# Mutating a nanobody against a Salinimicrobium cysteine-rich secretory protein family protein

Target, a cysteine-rich secretory protein family protein from Salinimicrobium (possibly one domain of it): MACSEDAIEEDSFLPPVSEYSLLEVELLGLVNNYRKDHGMAELGRLQEISQQAQLHSLHMAGAKEICHHNFGSRLKALKEQVGAKAMGENVAQGYRTSEAFFKAWLNSPHHKKIMEEENTHFGISAIQAEDKTYVTLIFIRK

Starting nanobody, numbered sequentially along the chain: QVQLQESGGGLVQAGGSLRLSCAASGNIFSNNLMGWYRQAPGKEREFVAAIRSSGFTFYADSVKGRFTISRDNAKNTVYLQMNSLKPEDTAVYYCASLYSGYWGQGTQVTVSS

Co-folded model of the target and the binder:
């Protein structure tokens, strides 16, 4: 009896749109539109990045507080999983729309610089806990 | 207004097992990230486990290898199998729909030493 398990086939394509929320898809789009409009390369999605973002957003939603706790562990995981050489991370909470999250990061020089860094891929997770949404957006250079 | 209803909590001795269930309406459950959180008295609410509609799972480090989350999409139900329970697992366990922000009322799990 031959039994084939191939997690790589599920990881070799971007997840269907149904695997991302509307806010997540829109916010990734806003970042890439911004980068394109300012002469920077558009970023590709990697599911592994969004999985690390999701674990962190799940943590922040539980604690009811944004943070960068375990940043080093996420970087280590992405180095091992996808060959990341550098990583940046923006977090936010409490806005209700992708545009509001994006504008908040644009109005912050630190977060703006992270969105402008020379990277190749990104991933995102937005988790809603009661009335607040917690978002982690991760960038890597491969 | 949609509801999430947890069941399966109770009192169990350390080393024992419990299985929690959470029934959801289909419009909350479909294509949603479903998860479990817990809160012990005097502590912050903490993430336990989550599962995507695809079946991909996430676990807090404190429960990896002991707890298993699963879902039955036909029944709109998510489960948490809790094995090798410790007194530190004592908490109210909440089911949540994490793309839409709905939460159940919680079920008490008490692990005696």
């Amino acid at each position: 009896m031959a039994c084939s398990e191939d997690a790589i086939e599920e990881d070799s394509f971007l997840p269907p749109v149904s695997e991302y929320s509307l806010l997540e898809v829109e916010l990734l789009g806003l970042v890439n539109n911004y980068r394109k409009d300012h002469g920077m390369a558009e970023l590709g999605r990697l599911q592994e990045i969004s999985q690390q973002a999701q674990l962190h957003s799940l943590h922040m939603a539980g604690a009811k507080e944004i943070c960068h706790h375990n940043f080093g562990s996420r970087l280590k995981a992405l180095k091992e999983q996808v060959g990341a050489k550098a990583m940046g991370e923006n977090v936010a909470q409490g806005y209700r729309t992708s545009e509001a999250f994006f504008k908040a990061w644009l109005n912050s020089p630190h977060h703006k610089k992270i969105m402008e860094e020379e990277n190749t891929h990104f991933g995102i997770s937005a988790i809603q806990a009661e009335d607040k949404t917690y978002v982690t957006l991760i960038f890597i250079r491969k | 207004q949609v509801q999430l209803q947890e069941s399966g909590g109770g009192l169990v001795q350390a080393g024992g097992s419990l299985r929690l269930s959470c029934a959801a309406s289909g419009n909350i459950f479909s294509n949603n990230l479903m998860g479990w959180y817990r809160q012990a008295p005097g502590k912050e609410r903490e993430f336990v486990a989550a599962i995507r509609s695809s079946g991909f799972t996430f676990y807090a480090d404190s429960v990896k290898g002991r707890f298993t989350i699963s879902r039955d999409n036909a029944k709109n139900t998510v489960y948490l199998q809790m094995n090798s329970l410790k007194p530190e697992d004592t908490a109210v366990y909440y089911c949540a729909s994490l793309y839409s922000g709905y939460w159940g009322q919680g079920t008490q799990v008490t692990v005696s030493s």

All structures were predicted by computer, and all outcomes were calculated from their interfaces rather than measured.

## Step 1: S54Q and G101K

Binder S54 in CDR2 grazed target E19, and G101 in CDR3 lay lightly against target Q128, A129 and E130. Together, S54Q and G101K were predicted to be very harmful. The model could not place the variant reliably, but lysine may have crowded a spot where glycine allowed close approach. The starting sequence remained the working design.

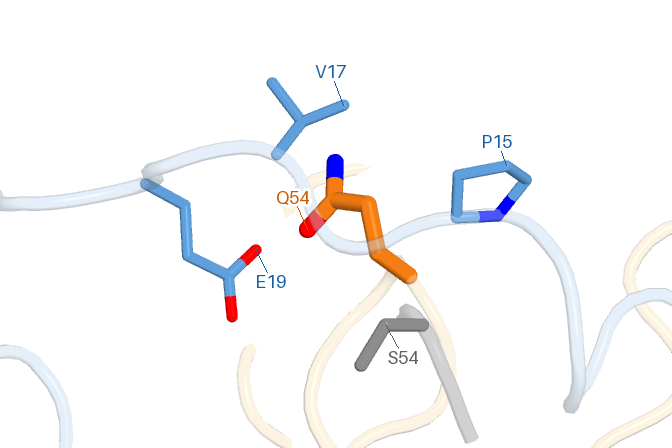
Binder S54Q near target P15, V17 and E19, with the old side chain gray, the new one orange and target residues blue. These views use one predicted model apiece and draw its polar contacts as dashes; the text goes by what most predictions agree on, which may be fewer bonds.

## Step 2: L98V and G101V

Binder L98 in CDR3 rested on target I127 and shared a backbone hydrogen bond with Q128, which binder G101 also brushed. With L98V and G101V, the nanobody was far less likely to bind, by the model, and both were dropped. No dependable pose emerged; two β-branched residues may have fitted poorly beside the target strand.

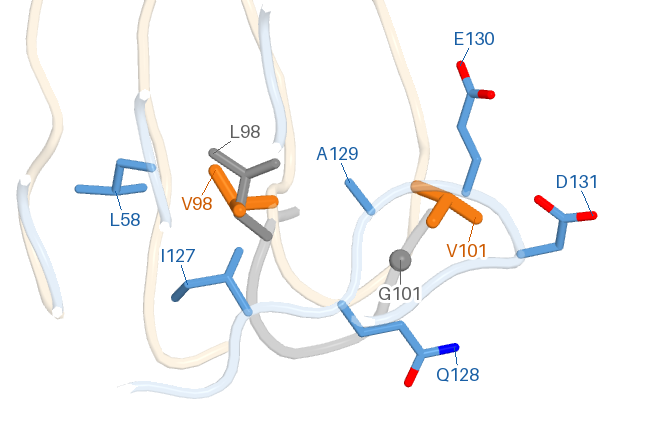
Binder L98V and G101V with target L58 and I127 through D131.

## Step 3: S54G and Y99S

Binder Y99 in CDR3 hydrogen-bonded to Q54 on a target helix, while binder S54 skimmed target E19. The mutations S54G and Y99S were predicted to destabilize the complex and were not kept. The pose shifted, and S99 only grazed target Q128. New hydrogen bonds, including one from the G54 backbone to target E19, apparently did not make up for the lost tyrosine contact.

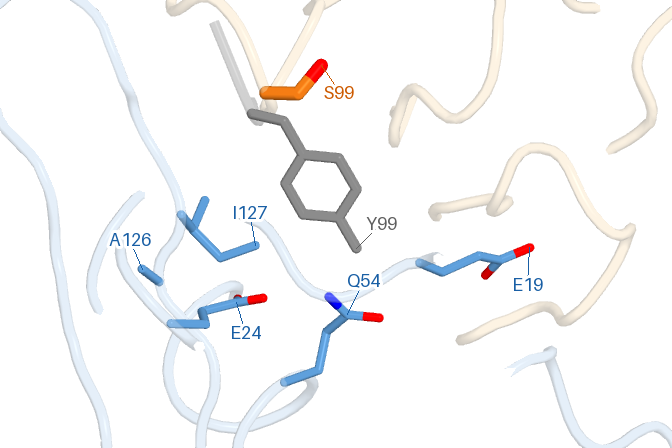
Binder Y99S among target E19, E24, Q54, A126 and I127.

## Step 4: S53R and S100T

S53R and S100T replaced binder serines in marginal contact with target E19 and Q128, respectively. The prediction was harmful, so the working design stood. Both contacts stayed marginal, and R53 formed no salt bridge. Binder G101 gained a backbone hydrogen bond with target E130, so the contacts did not explain the decline.

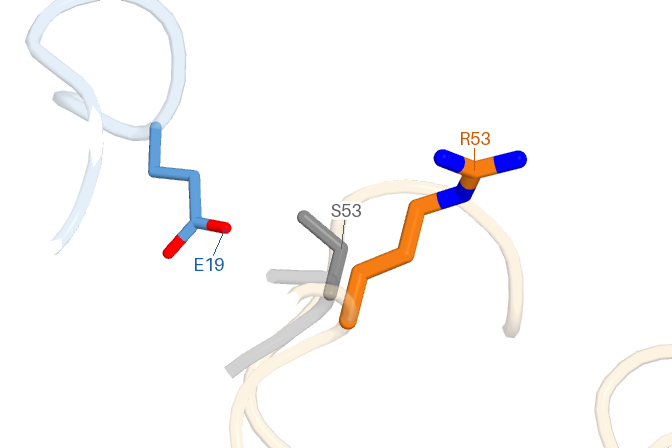
Binder S53R beside target E19.

## Step 5: A50Y and F56H

In CDR2, binder A50 sat against target L58, and F56 against target Q51. A50Y with F56H was predicted to destabilize the complex severely and was discarded. No reliable arrangement was found, possibly because tyrosine overfilled the space between position 50 and the helix.

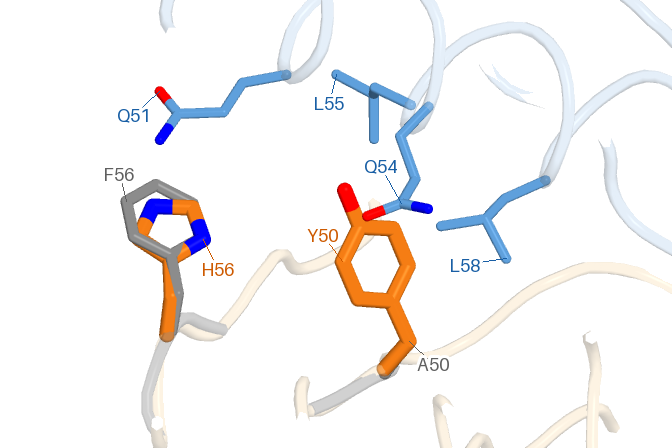
Binder A50Y and F56H, laid onto the earlier pose, with target Q51, Q54, L55 and L58.

## Step 6: L98I and Y99E

L98I altered the binder's contact with target I127 and Q128, and Y99E replaced its hydrogen-bonding partner for target Q54. By the model, binding became much less likely, and neither mutation was retained. The pose was uncertain, though E99 might have been repelled by nearby target E24.

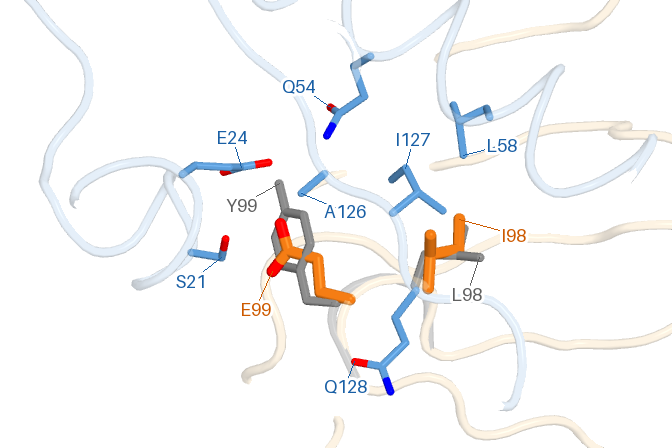
Binder L98I and Y99E, overlaid on the earlier pose, near target E24, Q54, I127 and Q128.

## Step 7: R52T and S53V

In CDR2, binder R52 hydrogen-bonded to target Q54, and S53 brushed target E19. R52T and S53V were predicted to be strongly harmful and were set aside. T52 hydrogen-bonded to target E19 instead, V53 grazed target S18, and binder Y99 met target S21. The short threonine probably could not replace arginine's reach to the helix or its positive charge.

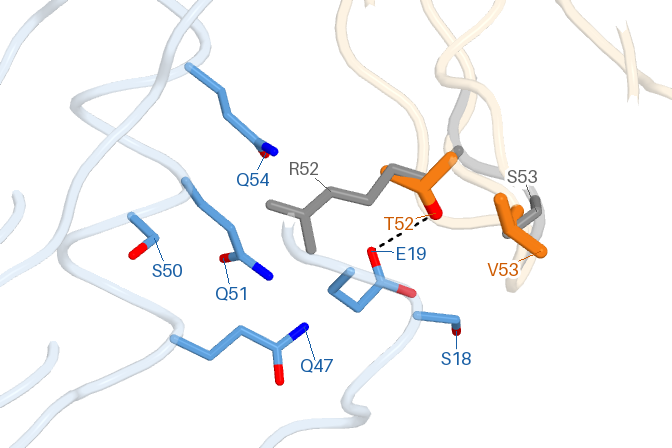
Binder R52T and S53V with target S18, E19, Q51 and Q54.

## Step 8: S54D and F56I

S54D changed the binder serine beside target E19, and F56I the ring lying on target Q51. Predicted to destabilize the complex, the pair was not adopted. I56 still lay against Q51, but D54 had no lasting contact and binder R52 lost its hydrogen bond to target Q54. That loss may have contributed.

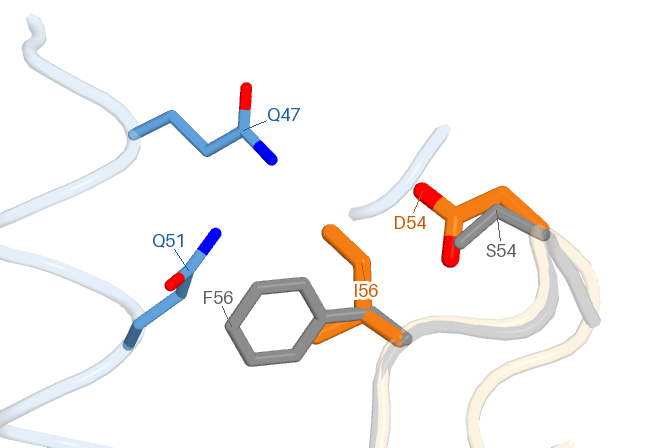
Binder F56I and S54D near target Q47 and Q51, with the old binder laid onto the new pose.

## Step 9: L98F and G101V

L98F and G101V replaced two binder residues lining target I127 through E130. This combination was predicted to be very harmful, leaving the working design unchanged. F98 contacted target L58 and I127, and V101 pressed on Q128 through E130, but binder W103 lost target A129. The added bulk may have disturbed the fit along the strand despite creating contacts.

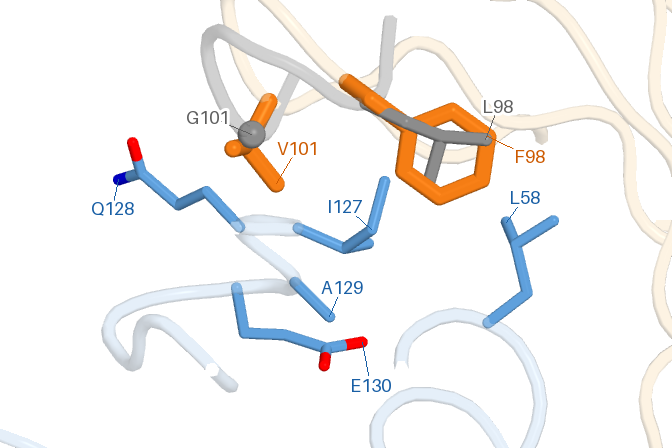
Binder L98F and G101V against target L58 and I127 through E130.

## Step 10: S54D and F56D

S54D and F56D put acids at the binder positions facing target E19 and Q51. The model made this variant far less likely to bind, and it was dropped. D54 sat near the like charge of E19, while D56 hydrogen-bonded to Q51. The milder loss in step 8, which differed only at position 56, suggested that nonpolar packing suited this site better than an acid.

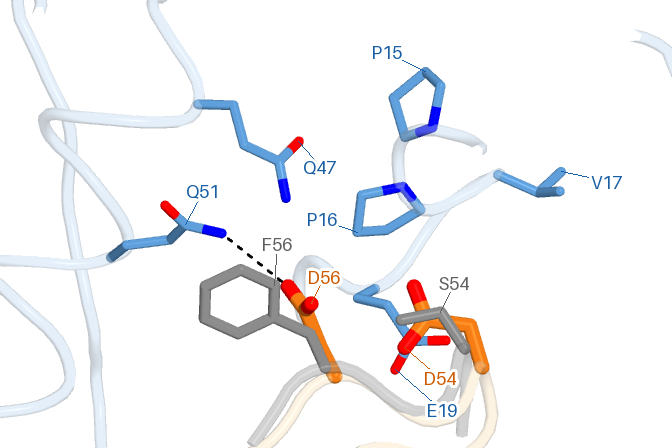
Binder S54D and F56D near target V17, E19, Q47 and Q51.

## Step 11: L98W and S100R

Binder L98 leaned on target I127, and S100 scarcely reached target Q128. Enlarging both through L98W and S100R was predicted to destabilize the complex greatly, and neither was carried forward. The variant had no trustworthy placement, perhaps because tryptophan was too large for the leucine's site.

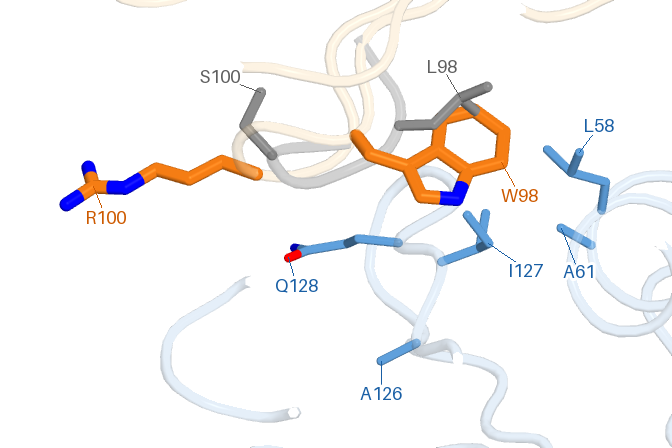
Binder L98W and S100R, superimposed on the earlier pose, with target L58, A61, I127 and Q128.

## Step 12: L33I and Y99R

L33I in CDR1 and Y99R in CDR3 changed two binder residues that met target Q54, through packing and a hydrogen bond, respectively. The pair was predicted to be helpful and entered the working design. R99 formed a salt bridge with target E24, hydrogen-bonded to the backbones of E19 and A126, and lay against S21. I33 only brushed target Q54 and I127, while binder R52 gained a hydrogen bond to the E19 backbone. Arginine's length and charge probably suited this acidic site, although neither mutation was tested alone.

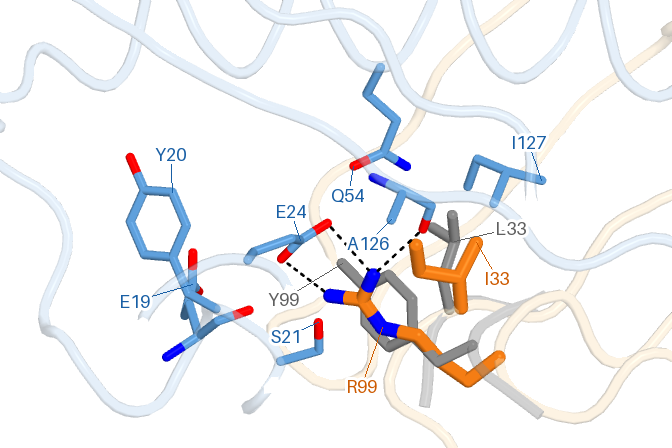
Binder Y99R and L33I with target E19, S21, E24, Q54 and A126.

## Step 13: F58M and S100N

Binder F58 in CDR2 covered target Q51, Q54, L55 and L58, and S100 now grazed target Q128 and E130. F58M and S100N were predicted to stabilize the complex further, and both were kept. M58 held the helix contacts except L58, and N100 remained peripheral. Binder N31 and R52 settled against target E19, and N31 hydrogen-bonded to the backbone of target Y20. The benefit may therefore have been indirect.

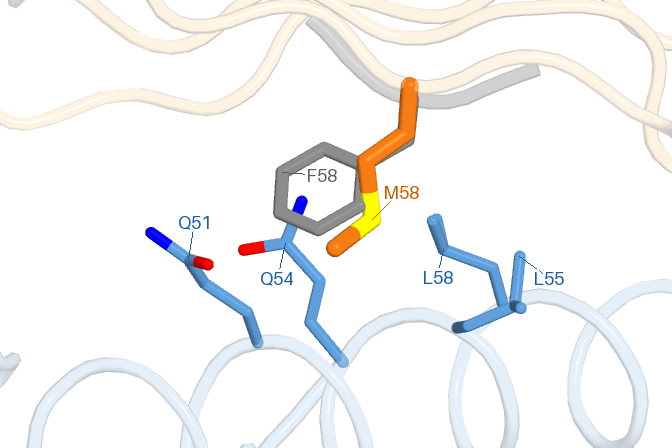
Binder F58M against target Q51, Q54, L55 and L58.

## Step 14: F56S and L98V

F56S and L98V shortened the binder side chains resting on target Q51 and I127. Relative to the updated working design, predicted binding was far less likely, and the pair was rejected. The model settled on no pose, plausibly because two packing sites were weakened at once.

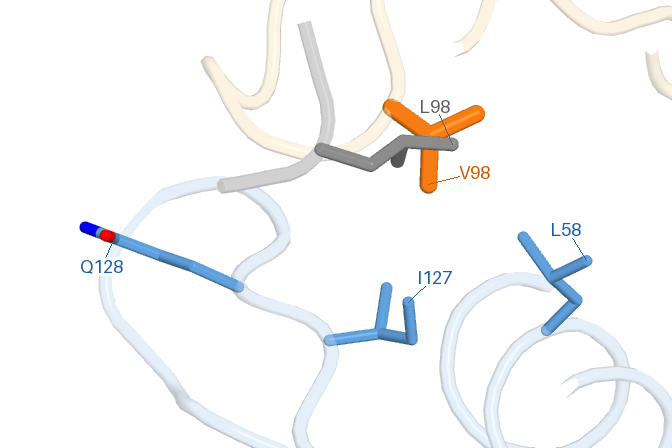
Binder L98V with target L58, I127 and Q128.

## Step 15: S53A and L98W

S53A removed a binder hydroxyl near target E19, and L98W replaced the leucine on target I127. They were predicted to be highly harmful and were not retained. As in step 11, no reliable pose accompanied W98, again suggesting crowding.

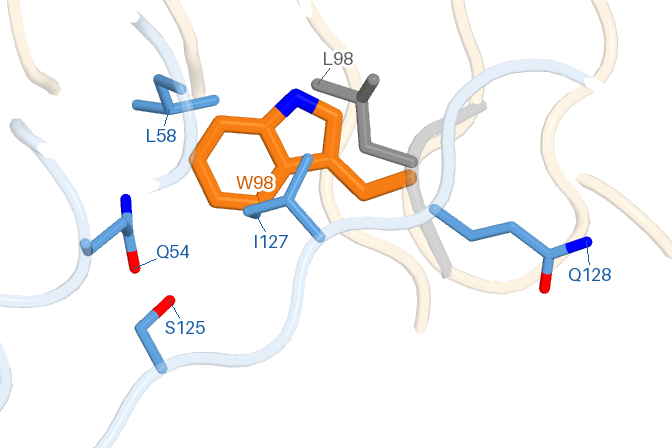
Binder L98W, laid onto the earlier pose, among target Q54, L58, S125, I127 and Q128.

## Final design

The best design came from step 13 and carried L33I, F58M, Y99R and S100N. Its interface was confidently modelled, and it was predicted to be far more likely to bind than the starting nanobody.

Final sequence: QVQLQESGGGLVQAGGSLRLSCAASGNIFSNNIMGWYRQAPGKEREFVAAIRSSGFTMYADSVKGRFTISRDNAKNTVYLQMNSLKPEDTAVYYCASLRNGYWGQGTQVTVSS

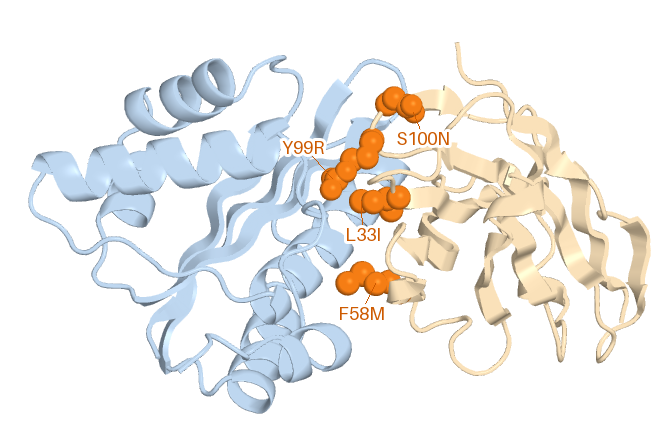
The final complex, with the target pale blue, the binder pale orange and the mutated side chains as orange spheres.

## What the predictions favored

At the target's acidic E19 and E24, the predictions favored long, positive hydrogen-bond donors, namely binder R52 and R99. Along the target helix from Q51 to L58, they favored nonpolar cover from binder F47, F56 and M58, with a small residue at 50. Target I127 through E130 was best matched by binder L98 and G101, which both made backbone hydrogen bonds, and by aromatic W103. Framework Y37 and R45 hydrogen-bonded to the target helix backbone, and R45 formed a salt bridge with target E130.

The predictions disfavored variants with acids at binder 54, 56 or 99, β-branched or aromatic residues at 98, added bulk at 50 or 101, or a shortened residue at 52. Because mutations always came in pairs, these preferences for single positions remained inferences.